# Editing a minibinder against a tRNA wybutosine-synthesis domain-containing protein

The target is a eukaryotic tRNA wybutosine-synthesis domain-containing protein.

Target sequence: MRDKRQRTVYRLTLVNDWNVAEVEQYAKLVDIGKPDFIEIKGVTYCGTNDASSLTIKSVPYHNEVRAFGEKLCSLKEEYGLACEHEHSLSILLARKDRFYKEGSWHTWIDYDKFQRLVKSGERFGAEDYMVETPSWAVWDAKEKGFDPAETRFRKVRNHPGKSPPAQPKEPVSA

Starting binder, the first template: QHLIFYVDPDSPFPLGVPPYIDIALYKDGSAAVEVIDNTGPEETRTSKNFDSREDLEDFLRSL

Predicted structure:
């Protein structure tokens, strides 16, 4: 009974030294809103040196964010651990029944298709424009959310997807 | 024309369709909520602070 919503989202800011009672409080809020996605971001509270201290704090703090997500999913089994991004201390939980299909998560968005659906005036939902989650973004990926192709995309000449590469300019066929 | 995606440059994940509900619970029992809605021509942000969990829950139920 949620078809009037398109990918509803709670975004939770996790403060330091969370405990089980806090997880239970967030779970209660999830029951109220029943979001499709829950993004959880861990932060160190302000007043510290952000850049120079993040190396040590980022690694242990991301594990705390992961543990929070795991506990929340244990309390709210309709959600699963879909994505993580270690560098930003972020994770994404998603409704299993809507976004876990055929053994994989579908948390990405086909923005071109979304725009076409909007312009068409047809009624549509999130399932009409969802895209399989990239392997580097899924939970437990070795890339921990870092897109390994981001630098290489800038070197690809055109249409990096499934299109054949364009021929190099330098060989003149004349 | 009313459905757009909110793009947060600091989020590593694709986001959803507004309204987004940002929530922080603090150890002293207070909470902060921001409701972000850009389904119209301009983005609106409604920020609220709560001194109790019951008031926060009532607010979320009203959305």
């Amino acid at each position: 009974m949620r078809d009037k919503r398109q990918r509803t989202v709670y975004r939770l800011t996790l403060v330091n030294d969370w405990n089980v009672a806090e997880v239970e409080q967030y779970a209660k809020l999830v029951d109220i809103g029943k979001p499709d996605f829950i993004e959880i971001k861990g932060v160190t509270y302000c007043g510290t040196n952000d850049a120079s201290s993040l190396t040590i704090k980022s690694v242990p703090y991301h594990n705390e964010v992961r543990a929070f997500g795991e506990k929340l999913c244990s309390l709210k089994e309709e959600y699963g651990l879909a994505c993580e991004h270690e560098h930003s201390l972020s994770i994404l939980l998603a409704r299993k029944d809507r976004f876990y299909k055929e053994g994989s998560w579908h948390t990405w968005i086909d923005y071109d298709k979304f725009q076409r659906l909007v312009k068409s005036g047809e009624r549509f939902g999130a399932e009409d424009y969802m895209v399989e989650t990239p392997s580097w973004a899924v939970w437990d990926a070795k890339e921990k959310g870092f897109d390994p192709a981001e630098t290489r995309f800038r070197k690809v000449r055109n249409h990096p997807g499934k299109s054949p590469p364009a021929q190099p300019k330098e060989p003149v066929s004349a | 024309q009313h459905l757009i995606f909110y793009v947060d440059p600091d989020s590593p994940f694709p986001l959803g369709v507004p309204p987004y509900i940002d929530i922080a619970l603090y150890k002293d029992g207070s909470a902060a909520v921001e409701v972000i809605d850009n389904t119209g021509p301009e983005e609106t942000r409604t920020s609220k602070n709560f001194d109790s969990r019951e008031d926060l829950e009532d607010f979320l139920r009203s959305l």

Every structure and binding outcome here is a prediction, with no measurement behind it.

## F13Y+K27L

F13Y+K27L is predicted to bind far worse than the template. The binder's Y13 keeps the phenylalanine's pocket contacts and adds hydrogen bonds to the backbone of target H85 and S90, but the pose shifts. Binder L27 gives up a salt bridge to target E22 and a hydrogen bond to target D17. A crowded pocket or the missing charge could be responsible.

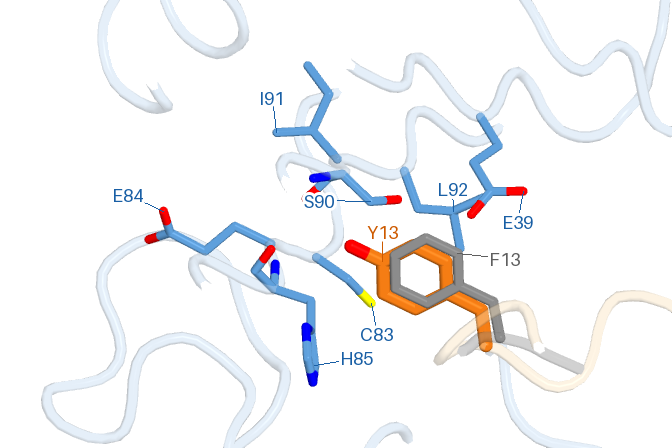
F13Y among target E39, C83, H85, S90 and L92, with the old side chain gray, the new one orange and target residues blue. These views use one predicted model apiece and draw its polar contacts as dashes; a bond that most other predictions lack is treated as absent in the text.

## F5L+T39S

F5L+T39S comes out ahead in the prediction and becomes the template. The binder's loop residue L5 meets target I109, Y111 and F114, as F5 did, while its position 39 makes no steady contact either way. Binder Y20 also gains target R11, but the contacts do not reveal which edit helps.

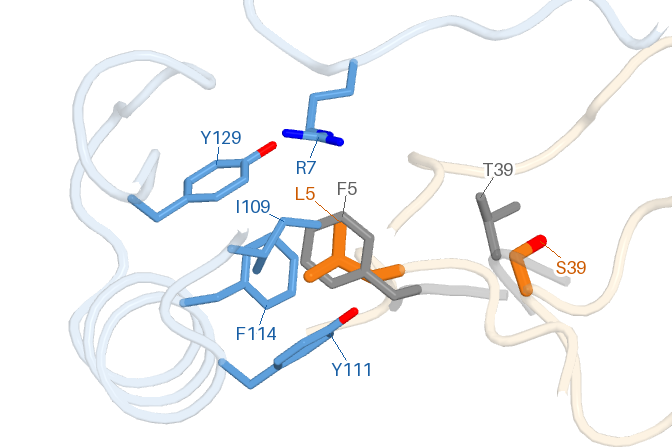
F5L+T39S, shown with target I109, Y111, F114 and Y129.

## F13V+E57M

With F13V+E57M, predicted binding is much weaker. Binder F13 fills a pocket formed by target E39, C83 to H85 and S90 to L92, whereas valine reaches only L92, and the binder moves. On its helix, M57 loses the salt bridge to target K28. An underfilled pocket seems the likelier cause.

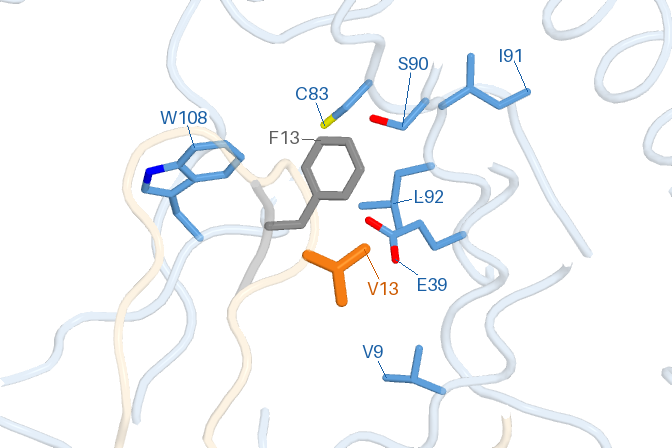
F13V with target E39, C83, S90, L92 and W108.

## L5F+P14L

L5F+P14L underperforms in silico. The restored F5 touches the same target residues as leucine. Binder P14 rests against target W108 and I109, with a backbone hydrogen bond to target R7, but L14 only grazes this surface. That loosening, the reversion at position 5, or both may account for the decline.

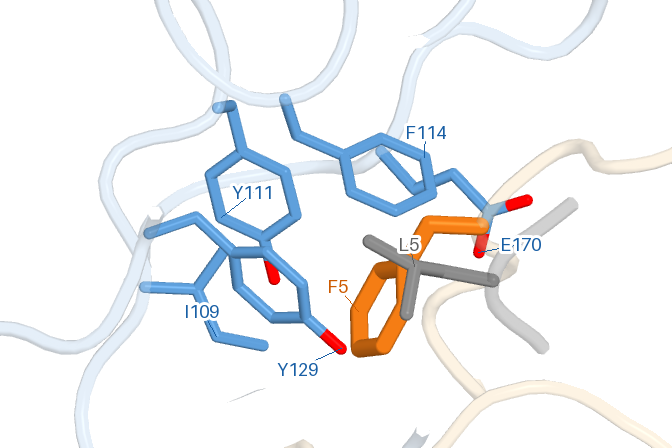
L5F beside target I109, Y111, F114 and Y129.

## F13L+L25V

F13L+L25V is predicted to be strongly deleterious. Like valine, leucine at binder position 13 retains only target L92. On the binder's first strand, V25 keeps its backbone hydrogen bond to target Y26 but no longer reaches target Q25 and L29. Both edits remove packing, though suspicion increasingly falls on replacing F13.

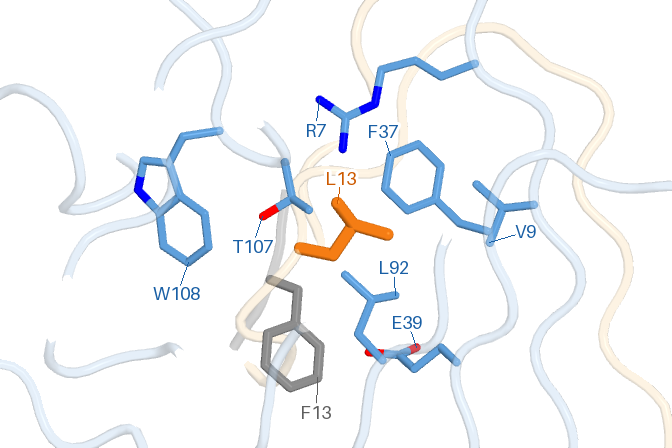
F13L with target F37, E39, L92 and W108.

## I4M+E57A

I4M+E57A is predicted to be neutral, so the template stays. Binder position 4 just brushes target F114 with either side chain. Binder A57 loses the salt bridge to target K28 and most contact with target I32, suggesting that this ion pair contributes little.

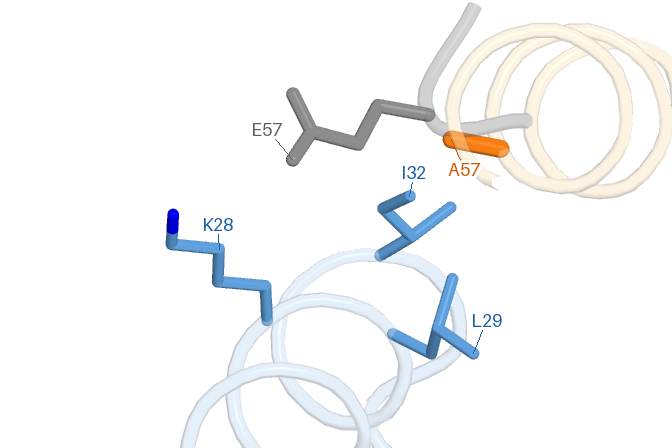
E57A opposite target K28, L29 and I32.

## Y20L

Y20L outperforms the template in silico and is carried forward. On the binder's first strand, leucine lies against target V9 and R11, just as tyrosine did. A compact aliphatic side chain may fit this surface more comfortably, but the contacts leave the gain unexplained: binder I21 even loses a backbone hydrogen bond to target V9.

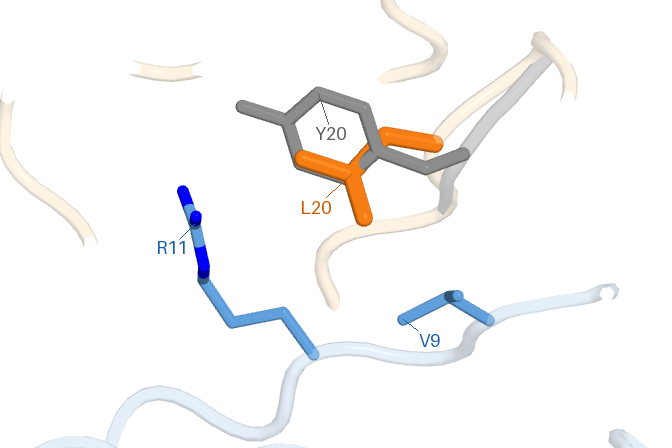
Y20L against target V9 and R11.

## F13L+R61L

F13L+R61L comes out behind in the prediction. Binder L13 now reaches target S90 to L92 and W108, yet misses E39 and C83 to H85. Binder L61 preserves the arginine's contact with target I32. Leucine appears unable to span the pocket as the phenyl ring does.

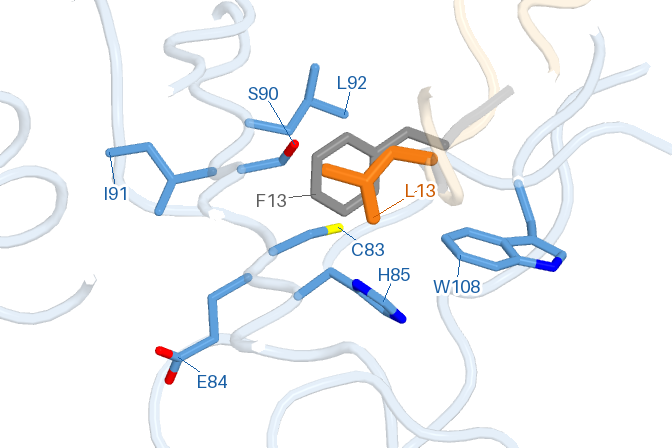
F13L among target C83, H85, S90, L92 and W108.

## D22I+L25V

D22I+L25V leaves predicted binding about the same and is not kept. Binder I22 stays against target R11 but cannot hydrogen bond to target T13, and V25 again loses target Q25 and L29. This tolerance suggests that F13L drove the earlier decline with F13L+L25V.

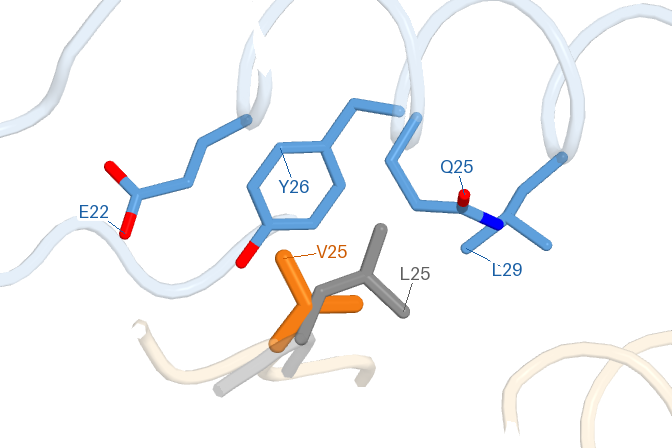
L25V near target E22, Q25, Y26 and L29.

## P14N+P19M+S47A

P14N+P19M+S47A is predicted to be beneficial, and all three edits enter the template. Binder N14 keeps target W108 and trades contacts with target R7 and I109 for a hydrogen bond to Y111, something proline's side chain cannot offer. Binder M19 only skims target V9, and A47 has no steady contact. Meanwhile, binder Q1 settles against target V118, G121 and E122. The new amide plausibly helps, but no edit is isolated.

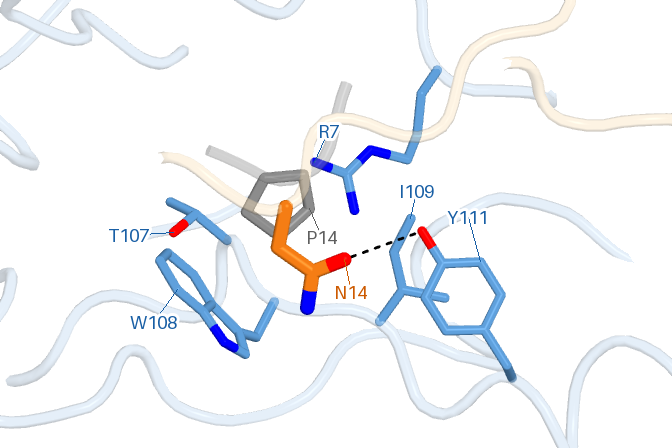
P14N with target R7, W108, I109 and Y111.

## S11K+I21Y

The S11K+I21Y variant is predicted to bind much worse. In the binder's loop, K11 loses serine's hydrogen bond to target E39 and brings a positive charge close to target K41. Binder Y21 still lies against target Y10 and gains backbone pairing with target V9. Repulsion and the lost bond are the readier explanation, though tyrosine's bulk may also matter.

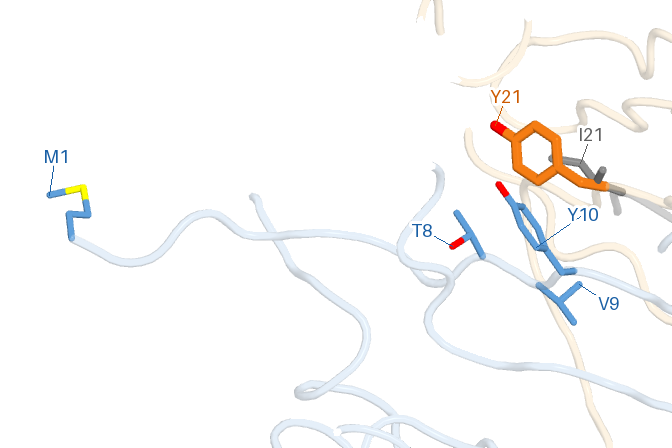
I21Y beside target T8, V9 and Y10.

## D22L+L25R

D22L+L25R comes out level in the prediction, leaving the template unchanged. Binder L22 still touches target R11 but loses the salt bridge to it, along with the hydrogen bond to target T13. Binder R25 preserves leucine's contacts with target Q25, Y26 and L29, presumably through its aliphatic stem. Both positions look permissive.

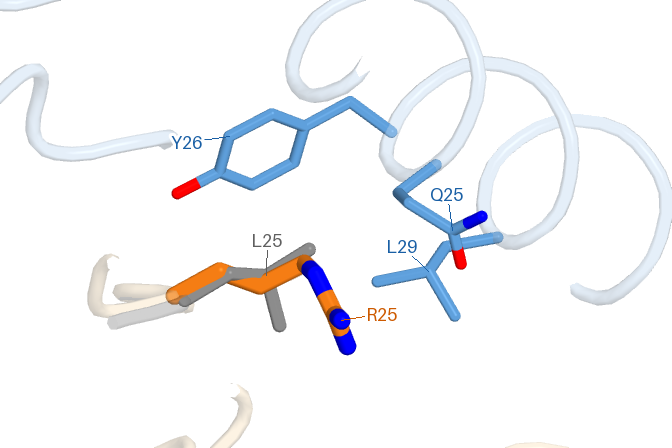
L25R against target Q25, Y26 and L29.

## L15P+L60I

Predicted binding is weaker with L15P+L60I. Binder L15 nestles against target F37, E39 and L92, whereas proline leaves that patch and only glances off target Y111. On the binder's helix, I60 exchanges target Y10 and L29 for I32. Either loss of hydrophobic packing could explain the result.

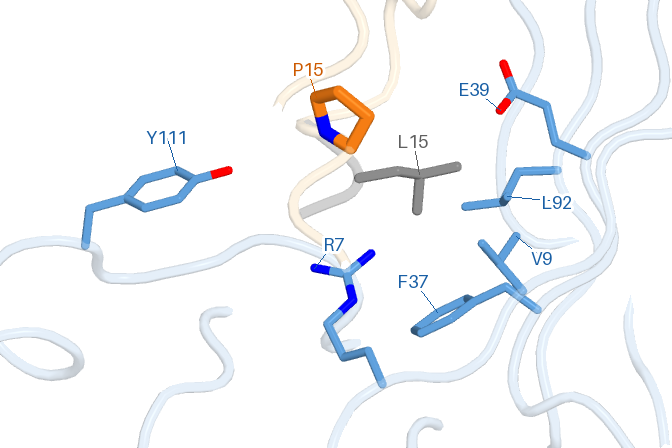
L15P with target F37, E39, L92 and Y111.

## S30T

S30T makes no appreciable difference in silico and is not retained. This position on the binder's second strand has no persistent target contact with either residue, so the extra methyl probably has nothing to engage.

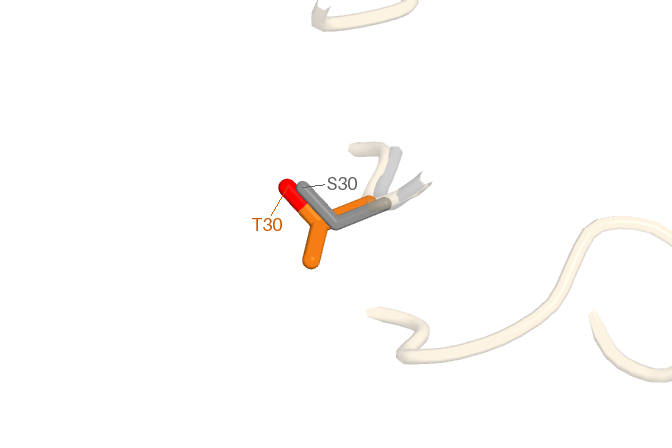
S30T, with no target residue near enough to be drawn.

## D10E+E57R

D10E+E57R is predicted to be neutral, and the template stands. Binder E10 loses a backbone hydrogen bond to target K41. Binder R57 forfeits the salt bridge to target K28 but lies along target L29 and I32. Tolerance of a charge reversal reinforces the inference that this bridge is dispensable.

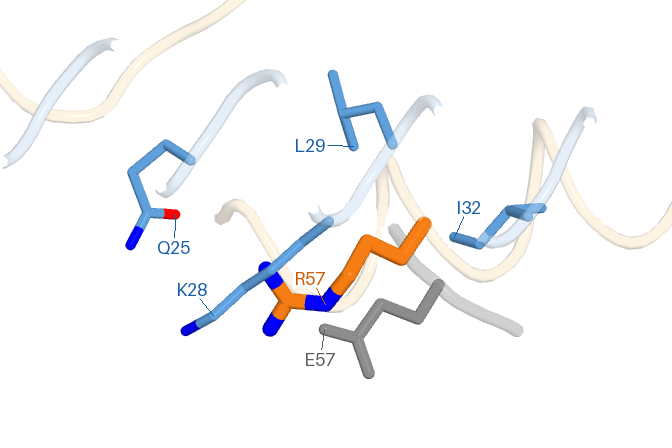
E57R near target Q25, K28, L29 and I32.

## P18Q+A24R

P18Q+A24R is predicted to bind better, and both edits are kept. Binder Q18 stays against target Q6 and adds a backbone hydrogen bond with target R7; removing proline may let the strand pairing extend into the loop. Binder R24 makes fuller contact with target T13, although binder D22 and I23 lose their hydrogen bonds to that residue. Either edit could supply the gain.

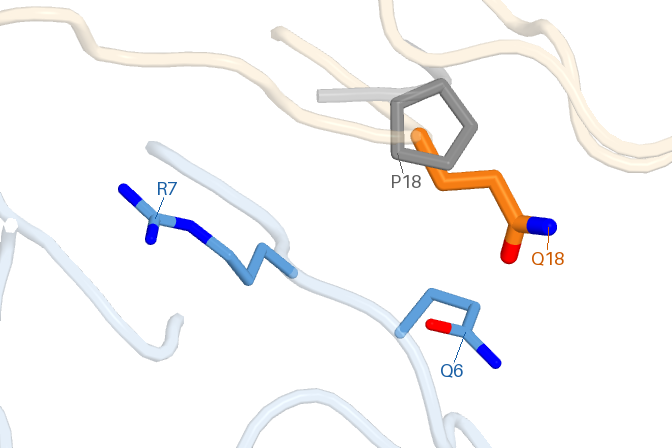
P18Q beside target Q6 and R7.

## F5L+P14N+P18Q+P19M+Y20L+A24R+T39S+S47A

These accumulated edits give the best design overall, which has a confidently modelled interface and is predicted to bind far better than the start.

Final sequence: QHLILYVDPDSPFNLGVQMLIDIRLYKDGSAAVEVIDNSGPEETRTAKNFDSREDLEDFLRSL

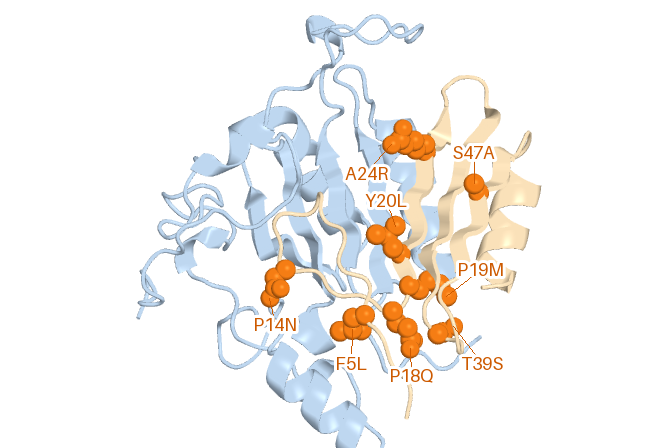
The final complex, with the target pale blue, the binder pale orange and side chains that differ from the start as orange spheres.

## What the predictions favor

Above all, the predictions favor phenylalanine at binder position 13, spanning the target pocket around C83, H85 and L92. Every variant with tyrosine, valine or leucine there falls behind, although each carries a second edit. Nearby, the favored binder loop has a small polar S11 for target E39, an amide at N14 for target Y111, and hydrophobic L15 for target F37 and L92. Variants with proline at 15, or lysine at 11 beside target K41, fare poorly.

The favored binder also pairs its backbone at positions 18 to 23 with target R7 to R11, ending up without prolines at 18 and 19. Leucine over tyrosine at 20 is the only improvement traced to a single edit. Aliphatic side chains supply further packing: binder L5 against target F114, and binder I21, I23 and L60 across target Y10 and L29.

Binder positions 22, 25 and 57 tolerate varied side chains, and the salt bridges from 22 and 57 appear optional. Binder K27, facing acidic target D17 and E22, is safer left positive, since the only variant lacking it is predicted to bind far worse, albeit with F13 also changed.